# Binder mutations against an HTH cro/C1-type domain-containing protein

The target is an HTH cro/C1-type domain-containing protein.

Target sequence: MNMFNPPHPGEFIKEVFLEPYGISYRTVAAKLKVSPSTFQRLIKQQSNVTPEMALRLSKTLGRSPESWLIMQDNYNLWQAKQNLNIDEVEKLAIPV

Starting binder sequence: MTIPELDAELEKFPDKRDGLIYMIKQMAKEAGIPEEEVFARFGVYLSLPDETVAIMFEKVREVLHEVMLR

Computed backbone of the complex, before any changes:
């Protein structure tokens, strides 16, 4: 078990913006111009940050759009590493 | 080290980001895991605005206290 996995963007938003300041997810969804359910799925880690959502998050919460996408990719890569038997995957021999 | 010693060391950092880095490294030492794993969890806080970094500093200090009490 890995106690220190990279955070999902939804977890990061909850920990950094919602909980410390008591801001409701409905308030943030209104600023993002998305439905409360769309934002709630992100907070529950049930959806990925898309490029469009990264742009919205960047405007509403700060950070670059790229940083939101990278955070999602880091989480997804960590998750894949937990489930994939990478040792069975082979290198491609490239003739010179 | 003890919790009072840690808290005293943390007062020596005028920049909360430097204190966060110190705590990440100390947490890795206390938990016996690579620093990279702890940075994967908490390193994202280092780019936050100063006010938010201060809040996250206190959260990370609480986590480190829990690790030290195990």

Every structure and effect described here is a computed prediction, unconfirmed by experiment.

## Glutamate 37 to glutamine

Problem: Glu37, in the binder's third helix, grazes the target's Asn2 and Phe4. What happens when it becomes glutamine?

Solution: The calculation favors this mutant, which becomes the best design so far. Gln37 makes the same light contacts, so they do not explain the gain. A neutral amide may sit more comfortably than a charge beside the aromatic ring.

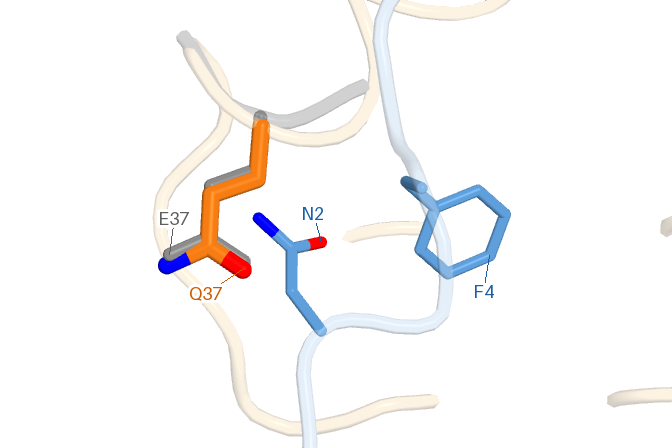
Glutamate 37 to glutamine, with the old side chain gray, the new one orange, and target Asn2 and Phe4 blue. Each close-up shows one of several predicted models, with close polar atoms joined by dashes; the text goes by what most predictions agree on, which may be fewer bonds.

## Threonine 52 to valine

Problem: Thr52, in the binder's fourth helix, hydrogen bonds to target Tyr21. How does the similarly shaped valine compare?

Solution: It is predicted to diminish binding greatly, so threonine stays. No reliable bound arrangement emerges. Valine has a methyl in place of the hydroxyl, which suggests that a polar group matters here.

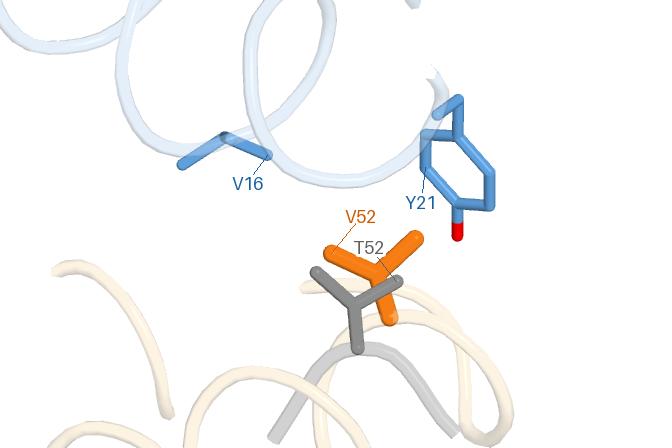
Threonine 52 to valine, near target Val16 and Tyr21.

## Valine 44 to isoleucine

Problem: Binder Val44, in the third helix, rests against target Pro7 and Phe12. What does isoleucine's extra carbon do?

Solution: Predicted binding hardly moves, and the mutation is not kept. Ile44 meets target Phe12, Arg63 and Met71 but leaves Pro7, while binder Leu48 gains contact with Phe12. The gains and the loss may cancel.

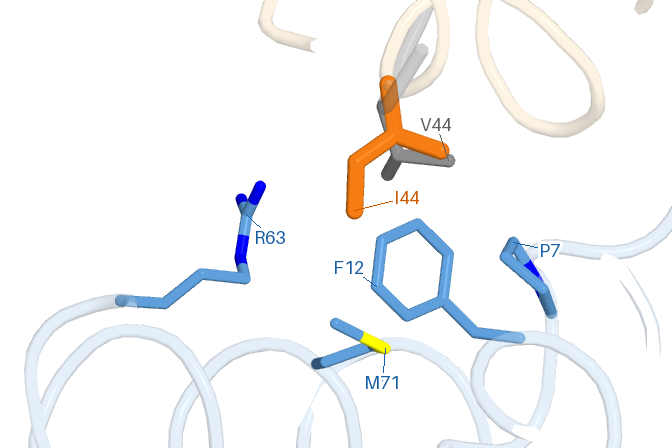
Valine 44 to isoleucine, among target Pro7, Phe12, Arg63 and Met71.

## Arginine 70 to phenylalanine

Problem: Arg70 ends the binder chain and only brushes target Met3. How does phenylalanine fare there?

Solution: The mutant is disfavored by the calculation and set aside. Phe70 finds no lasting contact with the target, so the mutation probably leaves a hydrophobic ring exposed where a charged group was at ease in water.

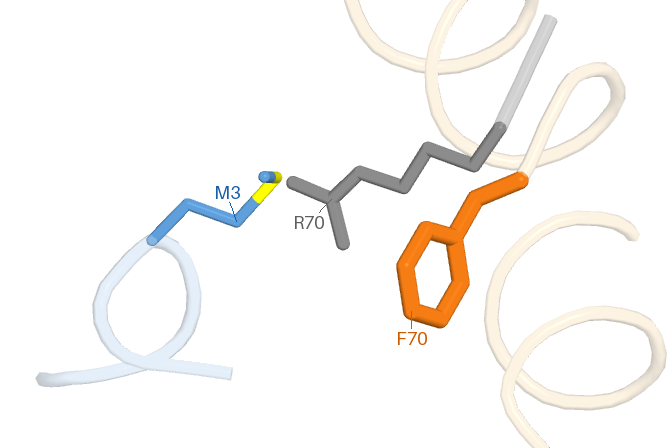
Arginine 70 to phenylalanine, with target Met3.

## Valine 44 to tyrosine

Problem: Binder Val44 still lies against target Pro7 and Phe12. What if it becomes tyrosine, a large ring tipped with a hydroxyl?

Solution: Tyrosine is predicted to boost binding and is carried forward. Tyr44 keeps both contacts, reaches target Met71 and hydrogen bonds to target Asn74. Unlike isoleucine, it adds partners without giving up Pro7, and one is polar, which likely explains its advantage.

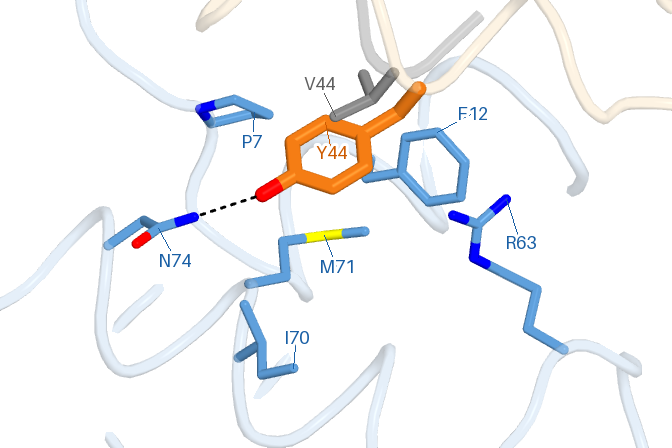
Valine 44 to tyrosine, among target Pro7, Phe12, Met71 and Asn74.

## Arginine 70 to glutamine

Problem: In the best design so far, the binder's terminal Arg70 has no persistent target partner. Does changing it to glutamine matter?

Solution: The calculation strongly disfavors the change, and arginine remains. The binder can no longer be placed on the target with confidence. Losing a positive charge may play a part, but the contacts offer no explanation.

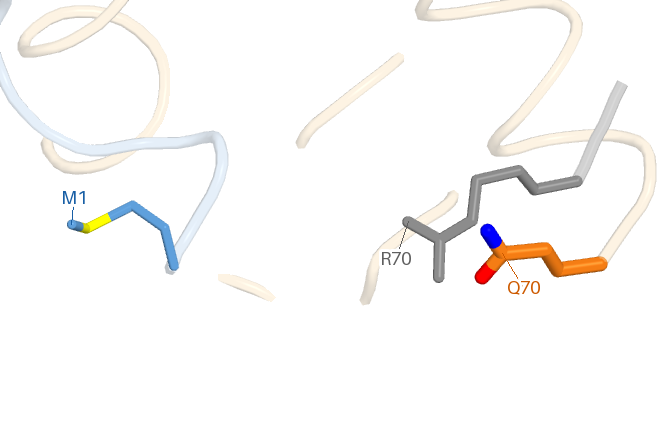
Arginine 70 to glutamine, with target Met1.

## Serine 47 to aspartate and threonine 52 to glutamine

Problem: Binder Ser47, in the third helix, hydrogen bonds to target Arg63, as binder Thr52 does to target Tyr21. What follows when they become aspartate and glutamine, respectively?

Solution: The pair is favored by the calculation, and both mutations are kept. The two original hydrogen bonds give way to light contacts, Asp47 with target Arg63 and Gln52 with target Val16, Phe17 and Tyr21. New hydrogen bonds join binder Gln37 to target Asn2, and the backbone of binder Tyr44 to Arg63. The interface may settle better overall, though neither mutation can be credited alone.

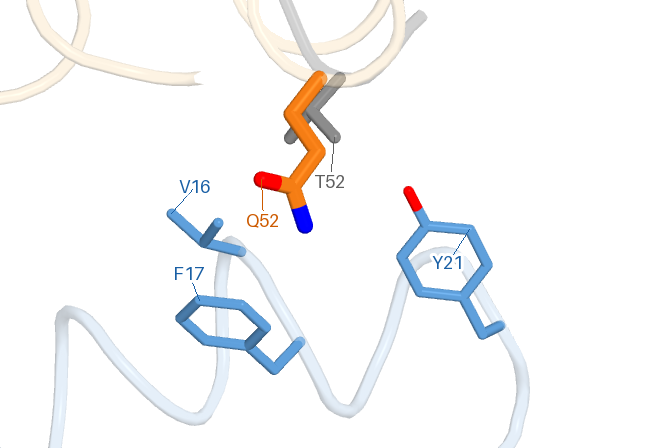
Threonine 52 to glutamine, near target Val16, Phe17 and Tyr21.

## Glutamine 52 to proline

Problem: Binder Gln52 skims target Val16, Phe17 and Tyr21 from the fourth helix. What does proline do in its place?

Solution: Predicted binding is sharply diminished, so glutamine stays. Pro52 still brushes Val16 and Tyr21, but binder Lys59 shifts its salt bridge from target Glu15 to Glu19, and binder Gln37 loses its hydrogen bond to target Asn2. Proline lacks both a polar side chain and a backbone amide hydrogen, and it may shift the helix.

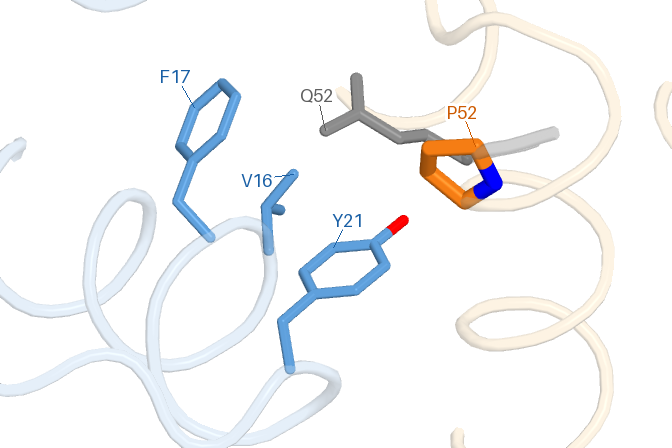
Glutamine 52 to proline, beside target Val16, Phe17 and Tyr21.

## Leucine 48 to phenylalanine

Problem: Leu48, in the loop between the binder's third and fourth helices, presses against target Val16. How does phenylalanine compare?

Solution: This mutant is heavily disfavored by the calculation and is dropped. It yields no trustworthy model of the complex. Both residues are hydrophobic, so the likely trouble is fitting a broad, rigid ring into leucine's space.

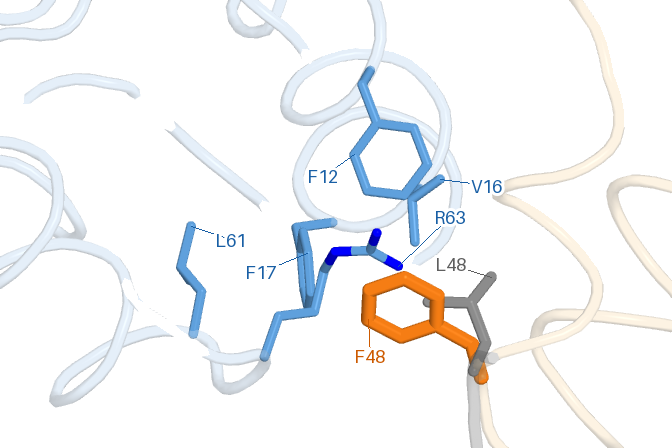
Leucine 48 to phenylalanine, among target Phe12, Val16, Phe17, Leu61 and Arg63.

## Glutamate 51 to tyrosine

Problem: Glu51, in the binder's fourth helix, makes no consistent contact with the target. What is the effect of tyrosine here?

Solution: The calculation is essentially indifferent, and glutamate is retained. Tyr51 just reaches target Tyr21, a touch that is probably too slight to matter.

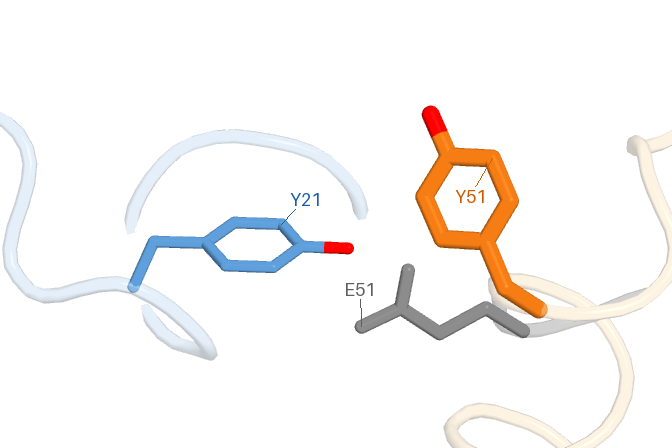
Glutamate 51 to tyrosine, near target Tyr21.

## Proline 49 to asparagine and glutamine 52 to leucine

Problem: Binder Pro49 sits in a loop with no regular target partner, while Gln52 lightly touches target Val16, Phe17 and Tyr21. What if they become asparagine and leucine, respectively?

Solution: Together they are predicted to diminish binding, and neither is kept. Asn49 remains unengaged, Leu52 packs against all three target residues, and binder Glu51 meets Tyr21. However, binder Gln37 loses its hydrogen bond to target Asn2, and binder Ile55 and Lys59 lose their packing against target Tyr21 and Glu15. Closer local packing may come at the neighbors' expense, or the loop may miss proline's stiffness.

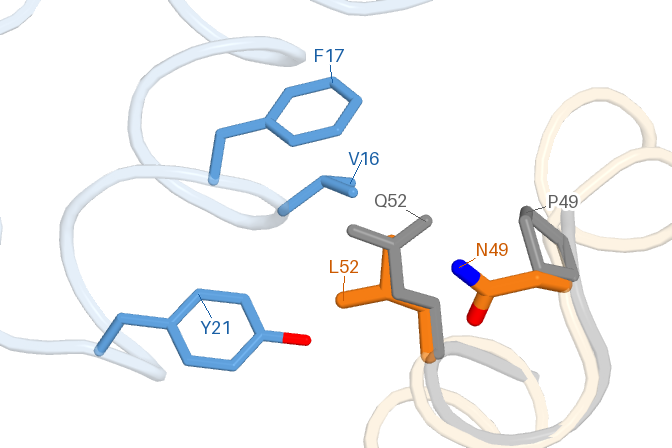
Glutamine 52 to leucine and proline 49 to asparagine, with target Val16, Phe17 and Tyr21.

## Valine 38 to leucine

Problem: Val38, in the third helix, is one of several binder residues around target Phe4. What happens with the longer leucine?

Solution: A large drop in binding is predicted, so valine stays. Leu38 still contacts Phe4, while the hydrogen bond from binder Gln37 to target Asn2 disappears. That alone hardly explains so large an effect, and the extra bulk may crowd an already snug pocket.

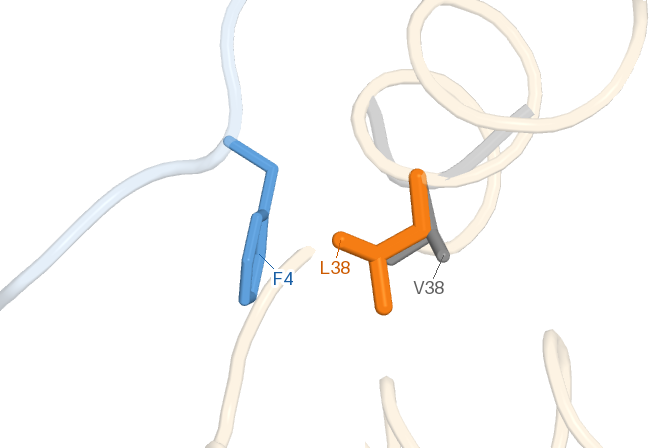
Valine 38 to leucine, beside target Phe4.

## Arginine 41 to tyrosine

Problem: From the binder's third helix, Arg41 lies against target Phe4 and Asn5 and forms salt bridges with Glu11 and Glu15. How does tyrosine perform in this role?

Solution: The calculation disfavors it, and arginine is retained. Tyr41 packs against target Phe4, Pro7 and Glu11 and hydrogen bonds to both glutamates. Binder Gln37 moves its hydrogen bond from target Asn2 to the backbone of Met3. A neutral hydroxyl is probably a poorer partner for this acidic patch than a positive charge.

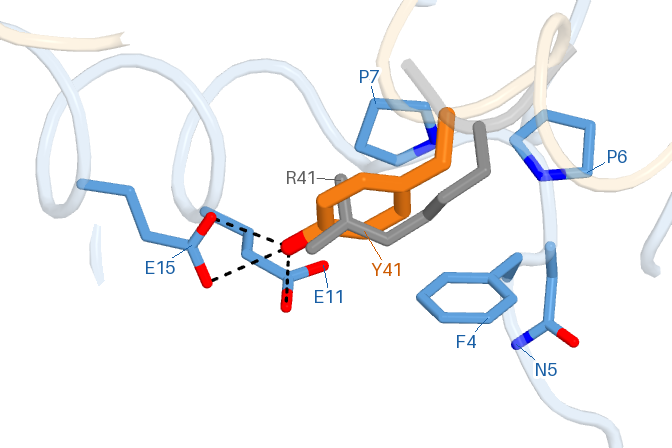
Arginine 41 to tyrosine, among target Phe4, Asn5, Pro7, Glu11 and Glu15.

## Alanine 40 to serine and methionine 56 to isoleucine

Problem: Binder Ala40, in the third helix, grazes target Pro6 and Pro7, and binder Met56, in the fourth, leans on target Val16. What comes of serine at 40 with isoleucine at 56?

Solution: The pair is strongly disfavored by the calculation and discarded. No dependable binding geometry is found. Serine brings a hydroxyl toward nonpolar rings, and isoleucine replaces a flexible chain with a branched one. Either or both could be responsible.

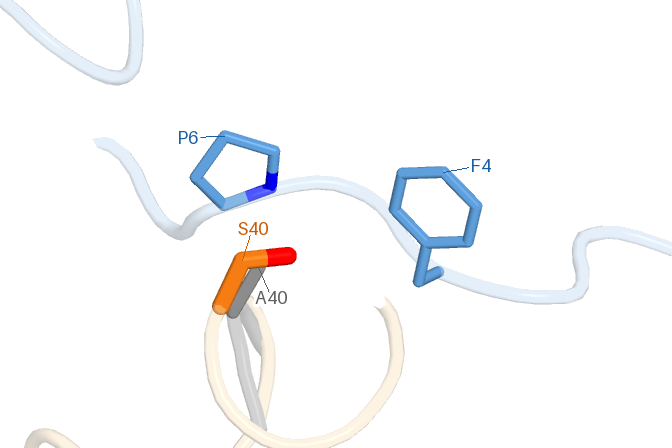
Alanine 40 to serine, near target Phe4 and Pro6.

## Isoleucine 33 to valine

Problem: Ile33, in the loop before the binder's third helix, contacts target Phe4. What does shortening it to valine do?

Solution: The mutation is predicted to boost binding and joins the best design so far. Val33 still touches Phe4, binder Ala31 now does too, and binder Ala40 settles against target Pro6, although binder Gln37 loses its hydrogen bond to target Asn2. The smaller side chain may let the pocket close more neatly around the ring.

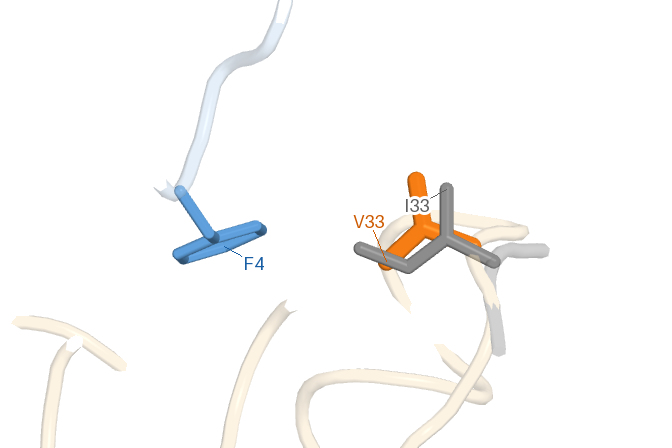
Isoleucine 33 to valine, beside target Phe4.

## Alanine 40 to serine and arginine 41 to isoleucine

Problem: Binder Ala40 rests on target Pro6, while binder Arg41 touches target Phe4 and forms a salt bridge with Glu15. How do serine at 40 and isoleucine at 41 fare together?

Solution: Predicted binding falls steeply, and neither mutation is adopted. Ser40 only skims the target from Phe4 to Pro7. Ile41 contacts target Phe4 and Asn5 but cannot form the salt bridge, and binder Phe42 loses its hold on Phe4. The missing charge is a plausible cause, as with tyrosine at 41, but serine may share the blame.

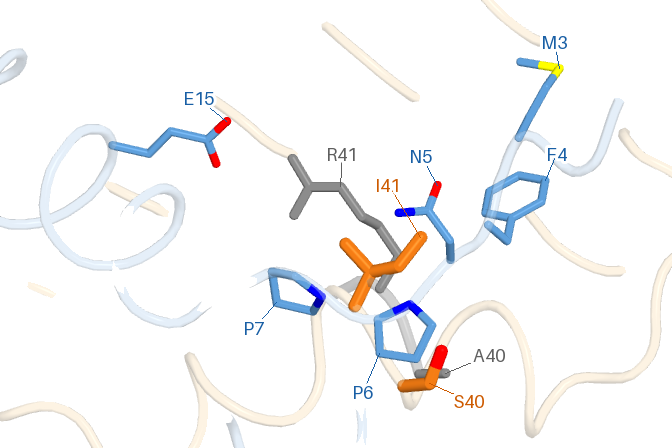
Arginine 41 to isoleucine and alanine 40 to serine, with target Met3 through Pro7 and Glu15.

## Tyrosine 44 to proline

Problem: Binder Tyr44 packs against target Pro7, Phe12 and Met71 and hydrogen bonds to Asn74 and, through its own backbone, to Arg63. What changes with proline?

Solution: The calculation disfavors proline by a wide margin, so tyrosine stays. Pro44 keeps the Pro7, Phe12 and Arg63 interactions but loses Met71 and Asn74. Binder Asp47 gains a salt bridge and a backbone hydrogen bond with Arg63, and binder Leu48 meets Phe12. These apparently cannot offset the lost reach and the likely strain of proline in a helix.

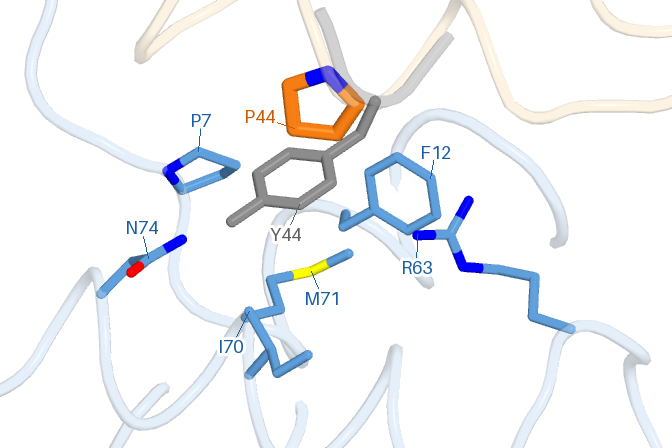
Tyrosine 44 to proline, among target Pro7, Phe12, Arg63, Met71 and Asn74.

## Isoleucine 55 to leucine

Problem: Ile55, in the binder's fourth helix, sits against target Pro20 and Tyr21. Does its isomer leucine behave differently?

Solution: Binding is predicted to stay about level, and isoleucine remains. Leu55 keeps Tyr21 but lets go of Pro20, suggesting that an aliphatic contact with the tyrosine ring is enough here.

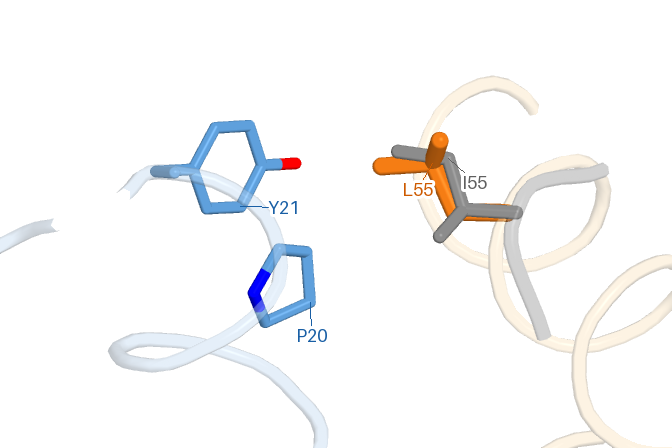
Isoleucine 55 to leucine, beside target Pro20 and Tyr21.

## Isoleucine 55 to tyrosine

Problem: With binder Ile55 still against target Pro20 and Tyr21, what does tyrosine bring to this position?

Solution: It is predicted to diminish binding and is not kept. Tyr55 holds Pro20 but loses Tyr21, while binder Asp47 gains a salt bridge with target Arg63. Set beside the leucine mutant, this suggests that Tyr21 is the more valuable partner and that a bulky ring fits against it poorly.

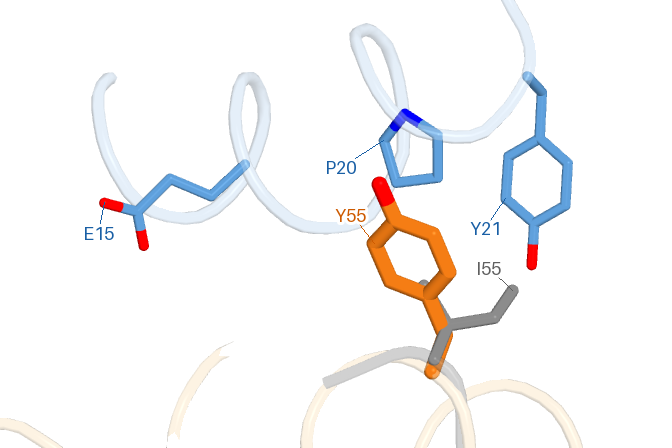
Isoleucine 55 to tyrosine, near target Glu15, Pro20 and Tyr21.

## The best design and what the target wants

The best design overall is: MTIPELDAELEKFPDKRDGLIYMIKQMAKEAGVPEEQVFARFGYYLDLPDEQVAIMFEKVREVLHEVMLR

The calculation strongly favors it over the start. It carries isoleucine 33 to valine, glutamate 37 to glutamine, valine 44 to tyrosine, serine 47 to aspartate and threonine 52 to glutamine.

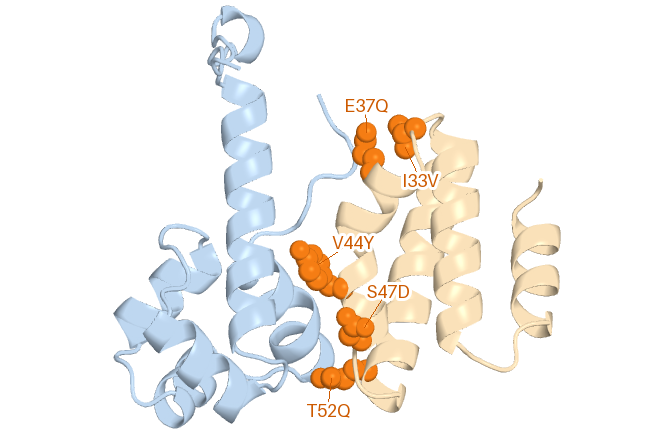
The whole final complex, with the target pale blue, the binder pale orange and the side chains that differ from the start as orange spheres.

The predictions favor a close-fitting, largely nonpolar pocket for target Phe4, built from binder Met27, Ala31, Val33, Gln37, Val38, Arg41 and Phe42. Valine is preferred to the larger residues compared at 33 and 38, and a neutral amide to an acid at 37. Position 41 does best with arginine, which both lines the pocket and pairs with target Glu15. Beside it, binder Ala40 rests on target Pro6.

In the middle of the interface, they favor tyrosine at 44, spanning target Pro7, Phe12 and Met71 and hydrogen bonding to Asn74. Binder Tyr45 contacts target Phe12, Glu15 and Val16, and binder Leu48 and Met56 also cover Val16. Toward target Tyr21, the preference appears to be for a polar residue at 52 and a medium-sized aliphatic one at 55.

The predictions argue against proline at helical positions 44 and 52, aromatic bulk at 48 and 55, and removing the charge at 41. Serine at 40 is suspect, though it appears only alongside other mutations. They also favor keeping the binder's Arg70, for reasons its contacts do not reveal.